# Substitutions in a minibinder against MraZ

The target was the transcriptional regulator MraZ from Eubacteriales.

Target sequence: MLGGEYRHTLDPKNRIFTPAKLRDELGSTFCVAKSLRDKCLKVFSLAGWEAYLAPLREQNRKLQDQVFRILNSTSAQVTPDAQGRILLTQELVDYAEIEKNAVVVGCGDYAEIWSEENYEKMKSETDMADILRQLEELGL

Starting binder sequence: SENVSREDAFELGEEVARVIRRRLRTARGEEARRVRAYAAIAQLLMRLSHMAEAPSIKRRIHRVQLRLLRKLIEEAQ

Folding the sequences together gives this model.
Amino acid sequence: MLGGEYRHTLDPKNRIFTPAKLRDELGSTFCVAKSLRDKCLKVFSLAGWEAYLAPLREQNRKLQDQVFRILNSTSAQVTPDAQGRILLTQELVDYAEIEKNAVVVGCGDYAEIWSEENYEKMKSETDMADILRQLEELGL
Amino acid sequence: SENVSREDAFELGEEVARVIRRRLRTARGEEARRVRAYAAIAQLLMRLSHMAEAPSIKRRIHRVQLRLLRKLIEEAQ
């Protein structure tokens, strides 16, 4: 299970350090993809990537082909170097709007890579008290 | 000073995830949909747990995690 929050920088060659605790769970080669909902990157183990795609396999064939083509064209397999850094394509870096400061955060089944600015904005816009109130109203 | 630590929250989140994985192996139809909704809530709670700084918010997150675990266990019986 992927957890923790780690602050790192993107170097001039678009490499970013991946924390050892996350690499232990992600494996020696793993997947980085654009988030469809947020301006961030999602990081999956190879098995996690297949699990992420599994609900799409339940859709009709035409939708599957279109969505898989898009998802595969916006993802990359990466292998950390000896220092634990992964190389991000410029397309991924531009999508996440990462200039230098980044946050790597574990989210259970996957991790995320954010620009520091976008991460702090997302946190400041999250009304945790309201979310918890809604969950409590559902009987939790 | 309160008794909810980061280690306690992580450990509870791990237990919830383990129970959810067990339930999904056999759940079908409406039960499977409900357990997947619980899984989404569990992931949201873990994310809030990492973000939260206020002790009162941390205590509420922990309490909701416990209630989710209780629901998962009781509904399996």

All structures and changes in binding described here were predicted by computation, and none was measured.

## The target's helices and Asp109 loop

Trial 1 changed binder Leu48 to Met. In helix 2, the leucine had rested against target Met128 and Ile131. Following the substitution, the complex was predicted to be about equally stable, and the starting design remained the reference. Methionine also reached target Leu132, and the binder shifted, gaining backbone hydrogen bonds to target Glu125 while losing contacts with Met1 and Asp109. These gains and losses may have cancelled out.

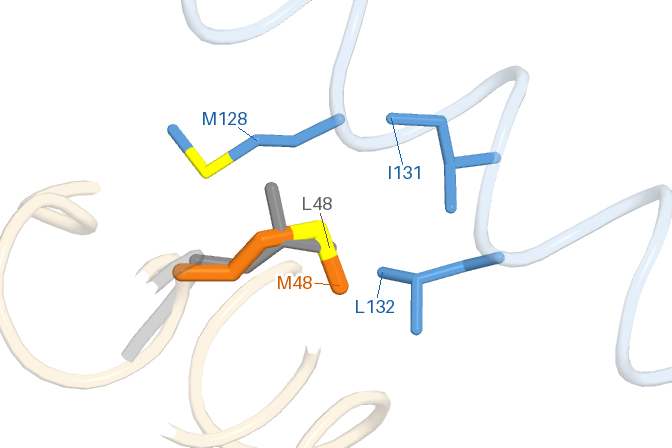
Leu48 to Met, with the old binder laid onto the new pose, the old side chain in gray, the new one in orange, and target Met128, Ile131 and Leu132 in blue. Each close-up shows one of several predicted models, with close polar atoms joined by dashes; the discussion ignores those that don't recur across predictions.

Trial 2 changed binder Gln43 to Asn, at a helix 2 position that hydrogen-bonded to target Asp109. Predicted affinity for the variant went up, and it became the reference. Asparagine bonded to both the side chain and the backbone of Asp109 and lay against target Cys107, which binder Met46 now touched too. Being one carbon shorter probably placed the amide better against this loop.

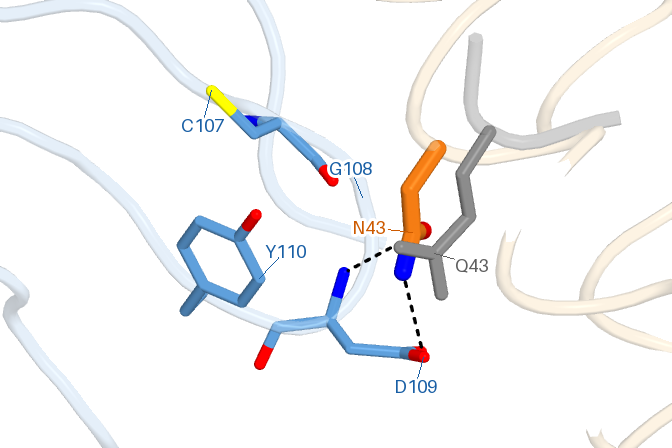
Gln43 to Asn, with target Cys107, Gly108, Asp109 and Tyr110.

Trial 3 changed binder Val64 to His in helix 3, where valine sat against target Leu135 and Leu140. For predicted binding, the substitution was very harmful, and it was dropped. The variant could not be placed reliably on the target, so its contacts were unknown. A larger, more polar ring plausibly fitted poorly beside the two leucines.

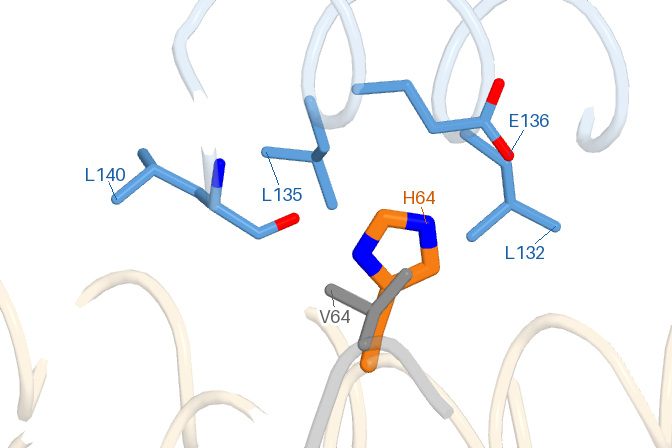
Val64 to His, with target Leu132, Leu135, Glu136 and Leu140.

## The target's strands

Trial 4 changed binder Arg47 to Lys in helix 2. The arginine had formed a salt bridge with target Glu112. In this variant, the modelled interaction was greatly strengthened, and the reference now carried both Asn43 and Lys47. Lysine kept the bridge and added packing against target Cys107, Glu112 and Met122, while binder Lys71 gained a contact with target Gly139. The slimmer side chain probably settled closer than arginine's broad guanidinium group allowed, while supplying the same charge.

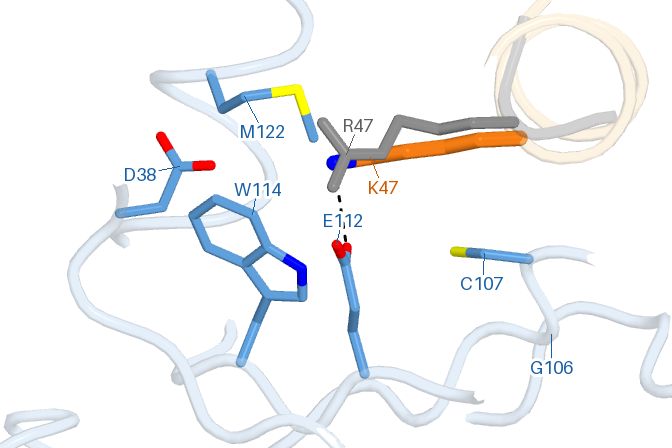
Arg47 to Lys, with target residues including Cys107, Glu112, Trp114 and Met122.

Trial 5 changed binder His50 to Ser, also in helix 2. In the reference, histidine touched target Gly3, Gly4 and Val105 and hydrogen-bonded to the backbone of Gly4 and Gly106. On this prediction, the substitution made binding essentially no different, so His50 stayed. Serine lost the packing against Gly3 and Val105 but kept the hydrogen bonds, which suggested that the ring itself was dispensable.

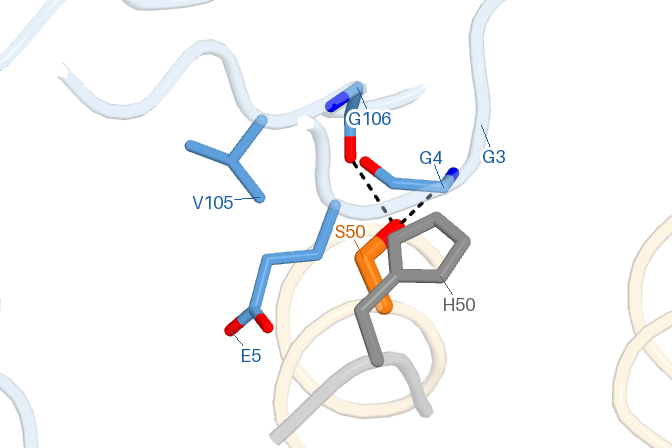
His50 to Ser, with target Gly3, Gly4, Glu5, Val105 and Gly106.

## Binder helix 3 and the target's C-terminal region

Trial 6 changed binder Val64 to Leu, at the position facing target Leu135 and Leu140. Once leucine was in the sequence, expected affinity was lower, and valine was retained. Leucine additionally reached target Leu132 and Glu136, but binder Asn43, Leu68 and Lys71 lost their respective contacts with target Tyr110, Leu140 and Gly139. Taken with the histidine result, this suggested a site with little spare room, where extra bulk disturbed other contacts.

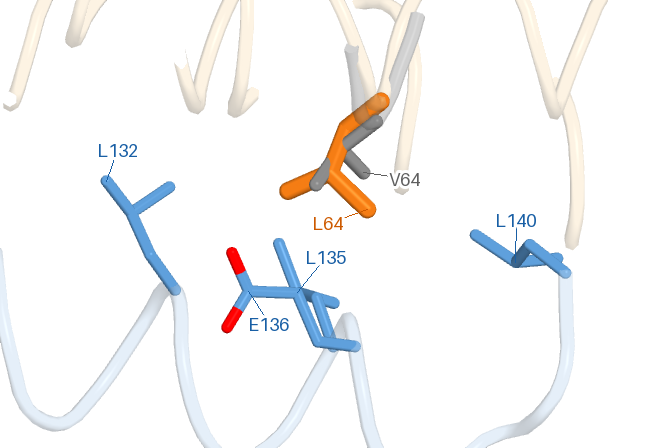
Val64 to Leu, with target Leu132, Leu135, Glu136 and Leu140.

Trial 7 changed binder Ile57 to Leu. The isoleucine had nestled against target Met128, Ala129 and Leu132. Following the substitution, the modelled complex was about as stable as the reference, which stayed in place. Leucine only grazed Met128 and Leu132, and binder Val64 lost touch with target Leu140. The position apparently tolerated a looser fit from a similar nonpolar side chain.

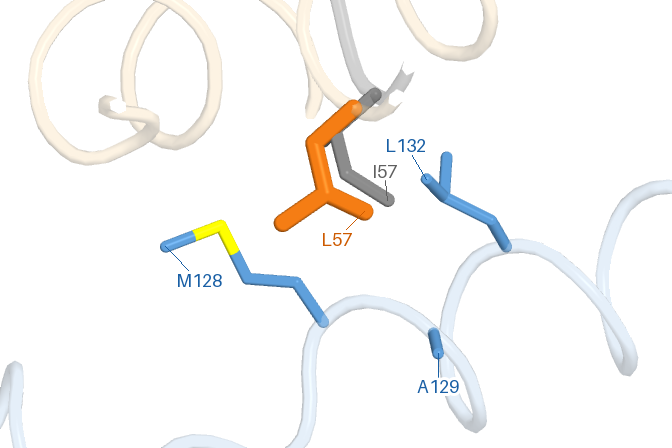
Ile57 to Leu, with target Met128, Ala129 and Leu132.

Trial 8 changed binder Arg67 to Tyr. The arginine had lain along target Leu140 and hydrogen-bonded to its backbone. Predicted affinity for the variant fell sharply, so Arg67 was kept. Tyrosine touched target Gly139 and Leu140 without making the hydrogen bond, and binder Lys71 lost its contact with Gly139. Because Leu140 ended the modelled chain, a flexible, positively charged donor probably suited its exposed oxygens better than a neutral ring.

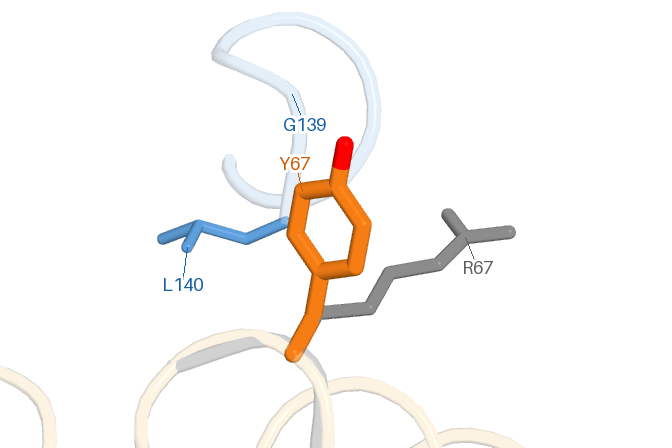
Arg67 to Tyr, with target Gly139 and Leu140.

## The target's N-terminus and Met128

Trial 9 changed binder His50 to Thr, replacing the ring that touched target Gly3, Gly4 and Val105 and bonded to the backbone of Gly4 and Gly106. For computed binding, the substitution was inconsequential, and it was not carried forward. Threonine met target Gly4, Glu5 and Val105 without those hydrogen bonds. With serine also tolerated, neither the ring nor the bonds appeared essential.

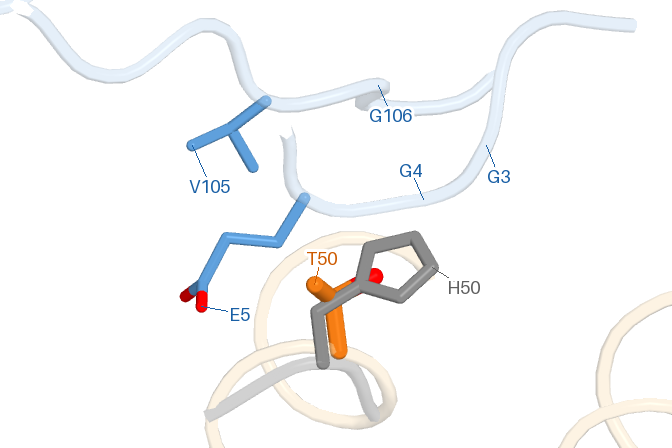
His50 to Thr, with target Gly3, Gly4, Glu5, Val105 and Gly106.

Trial 10 changed binder Phe10 to Ile in helix 1, where the ring covered target Met1 and Gly3. In this variant, the predicted interaction was severely weakened, and Phe10 stayed. Isoleucine only brushed Gly3, binder Met46 came away from target Met1, and binder Asn43 came away from target Cys107. The shorter, branched side chain probably lacked the reach and flat surface needed to hold the target's N-terminus.

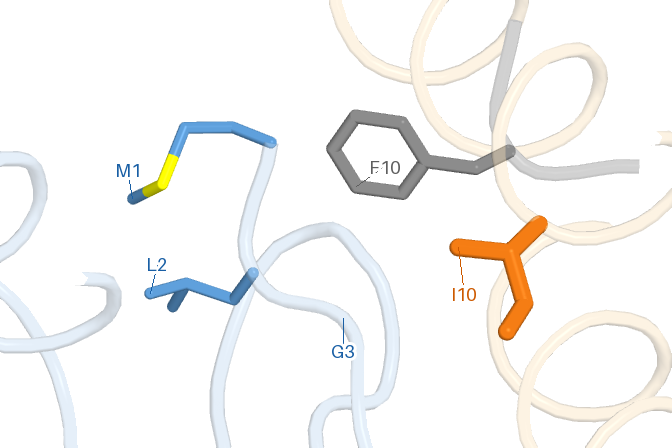
Phe10 to Ile, with target Met1, Leu2 and Gly3.

Trial 11 changed binder Leu48 to Thr. In the reference, leucine leaned on target Met128. On this prediction, the substitution made binding weaker, and it was discarded. Threonine still touched Met128, while binder Asn43 lost target Tyr110 and binder His50 gained target Glu5, so the contacts gave no clear explanation. Since methionine had been tolerated earlier, the position may have preferred a larger nonpolar side chain.

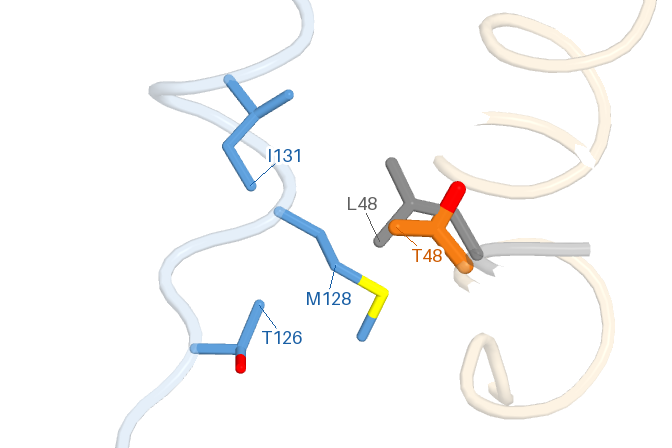
Leu48 to Thr, with target Thr126, Met128 and Ile131.

Trial 12 changed binder Glu14 to Lys, at a helix 1 position in contact with target Met1. Once lysine was in the sequence, expected affinity was about unchanged, and the reference kept Glu14. Lysine touched Met1 as well. Tolerance of the reversed charge suggested that this contact relied on the hydrocarbon part of the side chain.

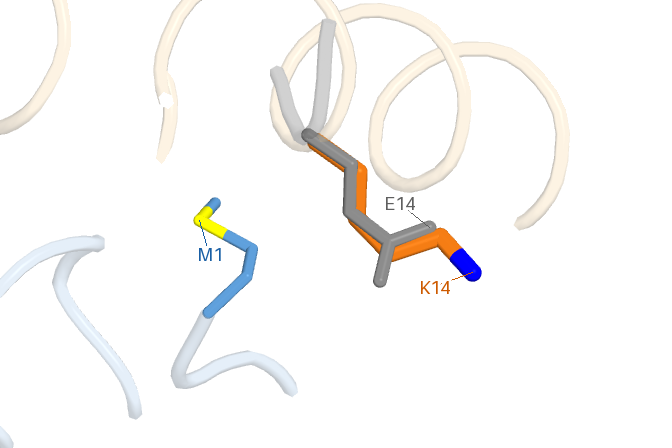
Glu14 to Lys, with target Met1.

## A binder loop and the faces of helices 2 and 3

Trial 13 changed binder Arg28 to Ser, at a loop position with no lasting contact with the target. Following the substitution, the complex was predicted to be similarly stable, and the reference stood. Serine made no persistent contact either, consistent with a position outside the interface.

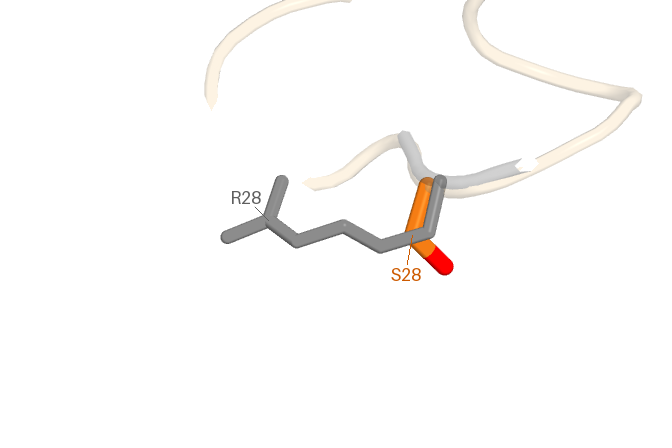
Arg28 to Ser, with no target residue near enough to be drawn.

Trial 14 changed binder Met46 to Leu in helix 2. The methionine had touched target Met1 and Cys107. Predicted affinity for the variant stayed about the same, and Met46 was retained. Leucine kept both contacts, probably because it offered similar nonpolar bulk. Binder Arg36 lost target Pro55 and binder Asn43 lost target Tyr110, at no evident cost.

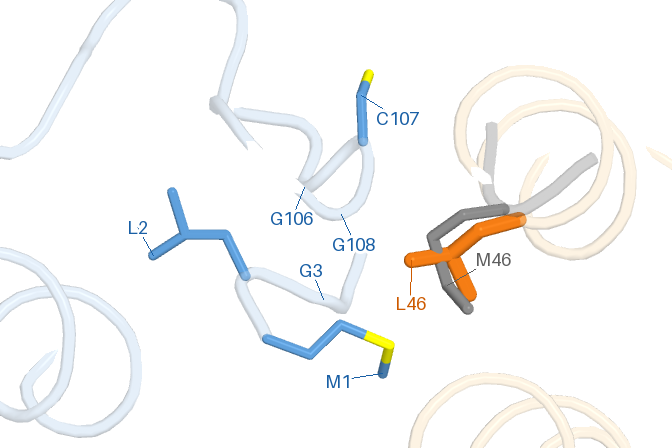
Met46 to Leu, with target Met1 through Gly3 and Gly106 through Gly108.

Trial 15 changed binder Asn43 to Gln, restoring the starting residue with Lys47 now present. Asparagine had touched target Cys107, Asp109 and Tyr110, bonding to the side chain and backbone of Asp109. For modelled binding, the substitution was very harmful, so Asn43 stayed. Glutamine lost the backbone bond and the Cys107 contact, and binder Lys47 lost its packing against target Glu112. A new salt bridge from binder Arg21 to Asp109 evidently did not compensate. As in trial 2, the shorter amide seemed to fit this loop better.

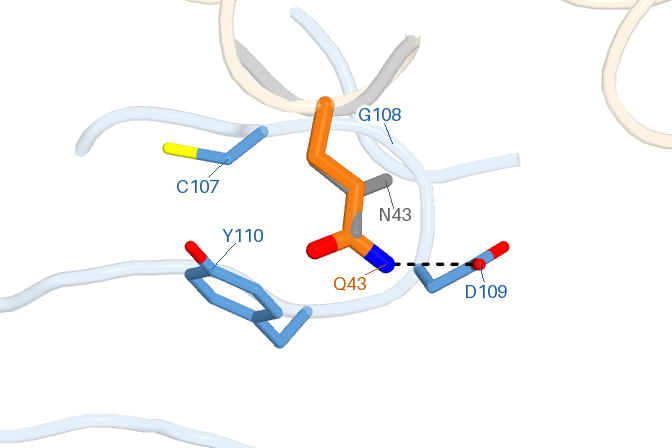
Asn43 to Gln, with target Cys107, Gly108, Asp109 and Tyr110.

Trial 16 changed binder Leu44 to Thr in helix 2, where leucine made only glancing contact with target Ile131. In this variant, the predicted interaction was preserved, and the reference was unchanged. Threonine touched Ile131 just as lightly, so neither residue was likely to contribute much.

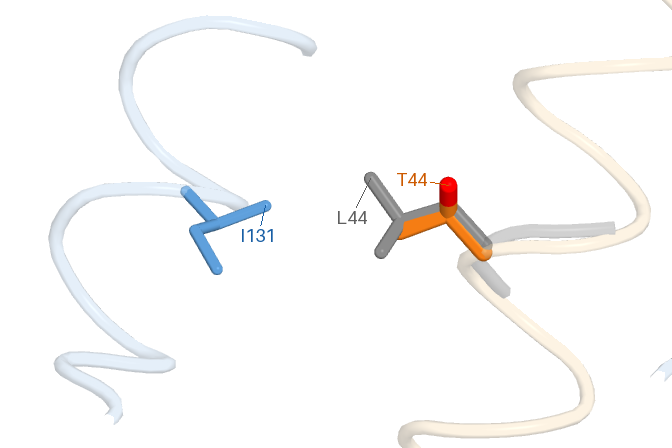
Leu44 to Thr, with target Ile131.

Trial 17 changed binder Leu68 to Ile in helix 3. The leucine had rested on target Leu140. Once isoleucine was in the sequence, computed affinity was roughly unchanged, and Leu68 was kept. Isoleucine scarcely reached Leu140, and binder Val64 and Lys71 lost target Leu135 and Gly139 respectively, while binder His50 gained target Glu5. The contacts did not explain why this loosening cost so little.

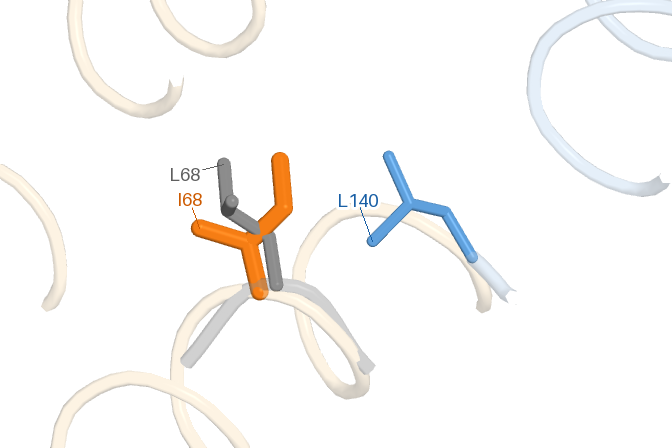
Leu68 to Ile, with target Leu140.

## The interface as a whole

The best design carried Gln43 to Asn and Arg47 to Lys. It was predicted to bind far better than the starting design, and its interface was modelled with confidence.

Final binder sequence: SENVSREDAFELGEEVARVIRRRLRTARGEEARRVRAYAAIANLLMKLSHMAEAPSIKRRIHRVQLRLLRKLIEEAQ

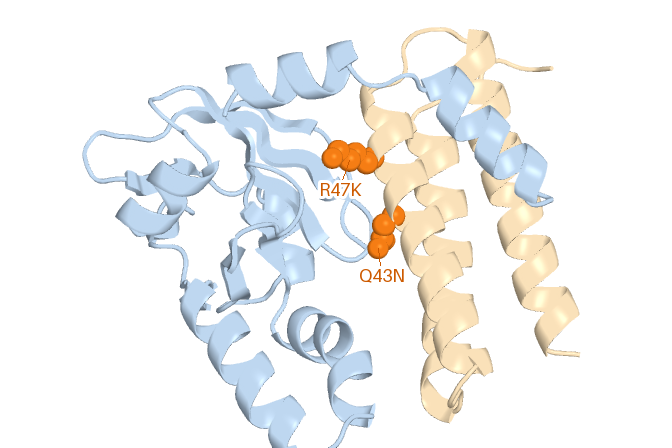
The final complex, with the target in pale blue, the binder in pale orange, and the substituted Asn43 and Lys47 side chains as orange spheres.

In binder helix 2, the predictions favored a short amide at position 43 to bond with target Asp109, lysine at 47 to combine packing with a salt bridge to target Glu112, and a sizeable nonpolar residue at 48 against target Met128. In the other helices, they favored an aromatic ring at 10 over target Met1 and Gly3, a compact valine at 64 beside target Leu135 and Leu140, and arginine at 67 to bond with the backbone of Leu140.

Binder positions 14, 28, 44, 46, 50, 57 and 68 accepted the substitutions tried without clear predicted gain or loss. The predictions argued against glutamine at 43, arginine at 47, threonine at 48, extra bulk at 64, and giving up either the ring at 10 or the charged hydrogen-bond donor at 67.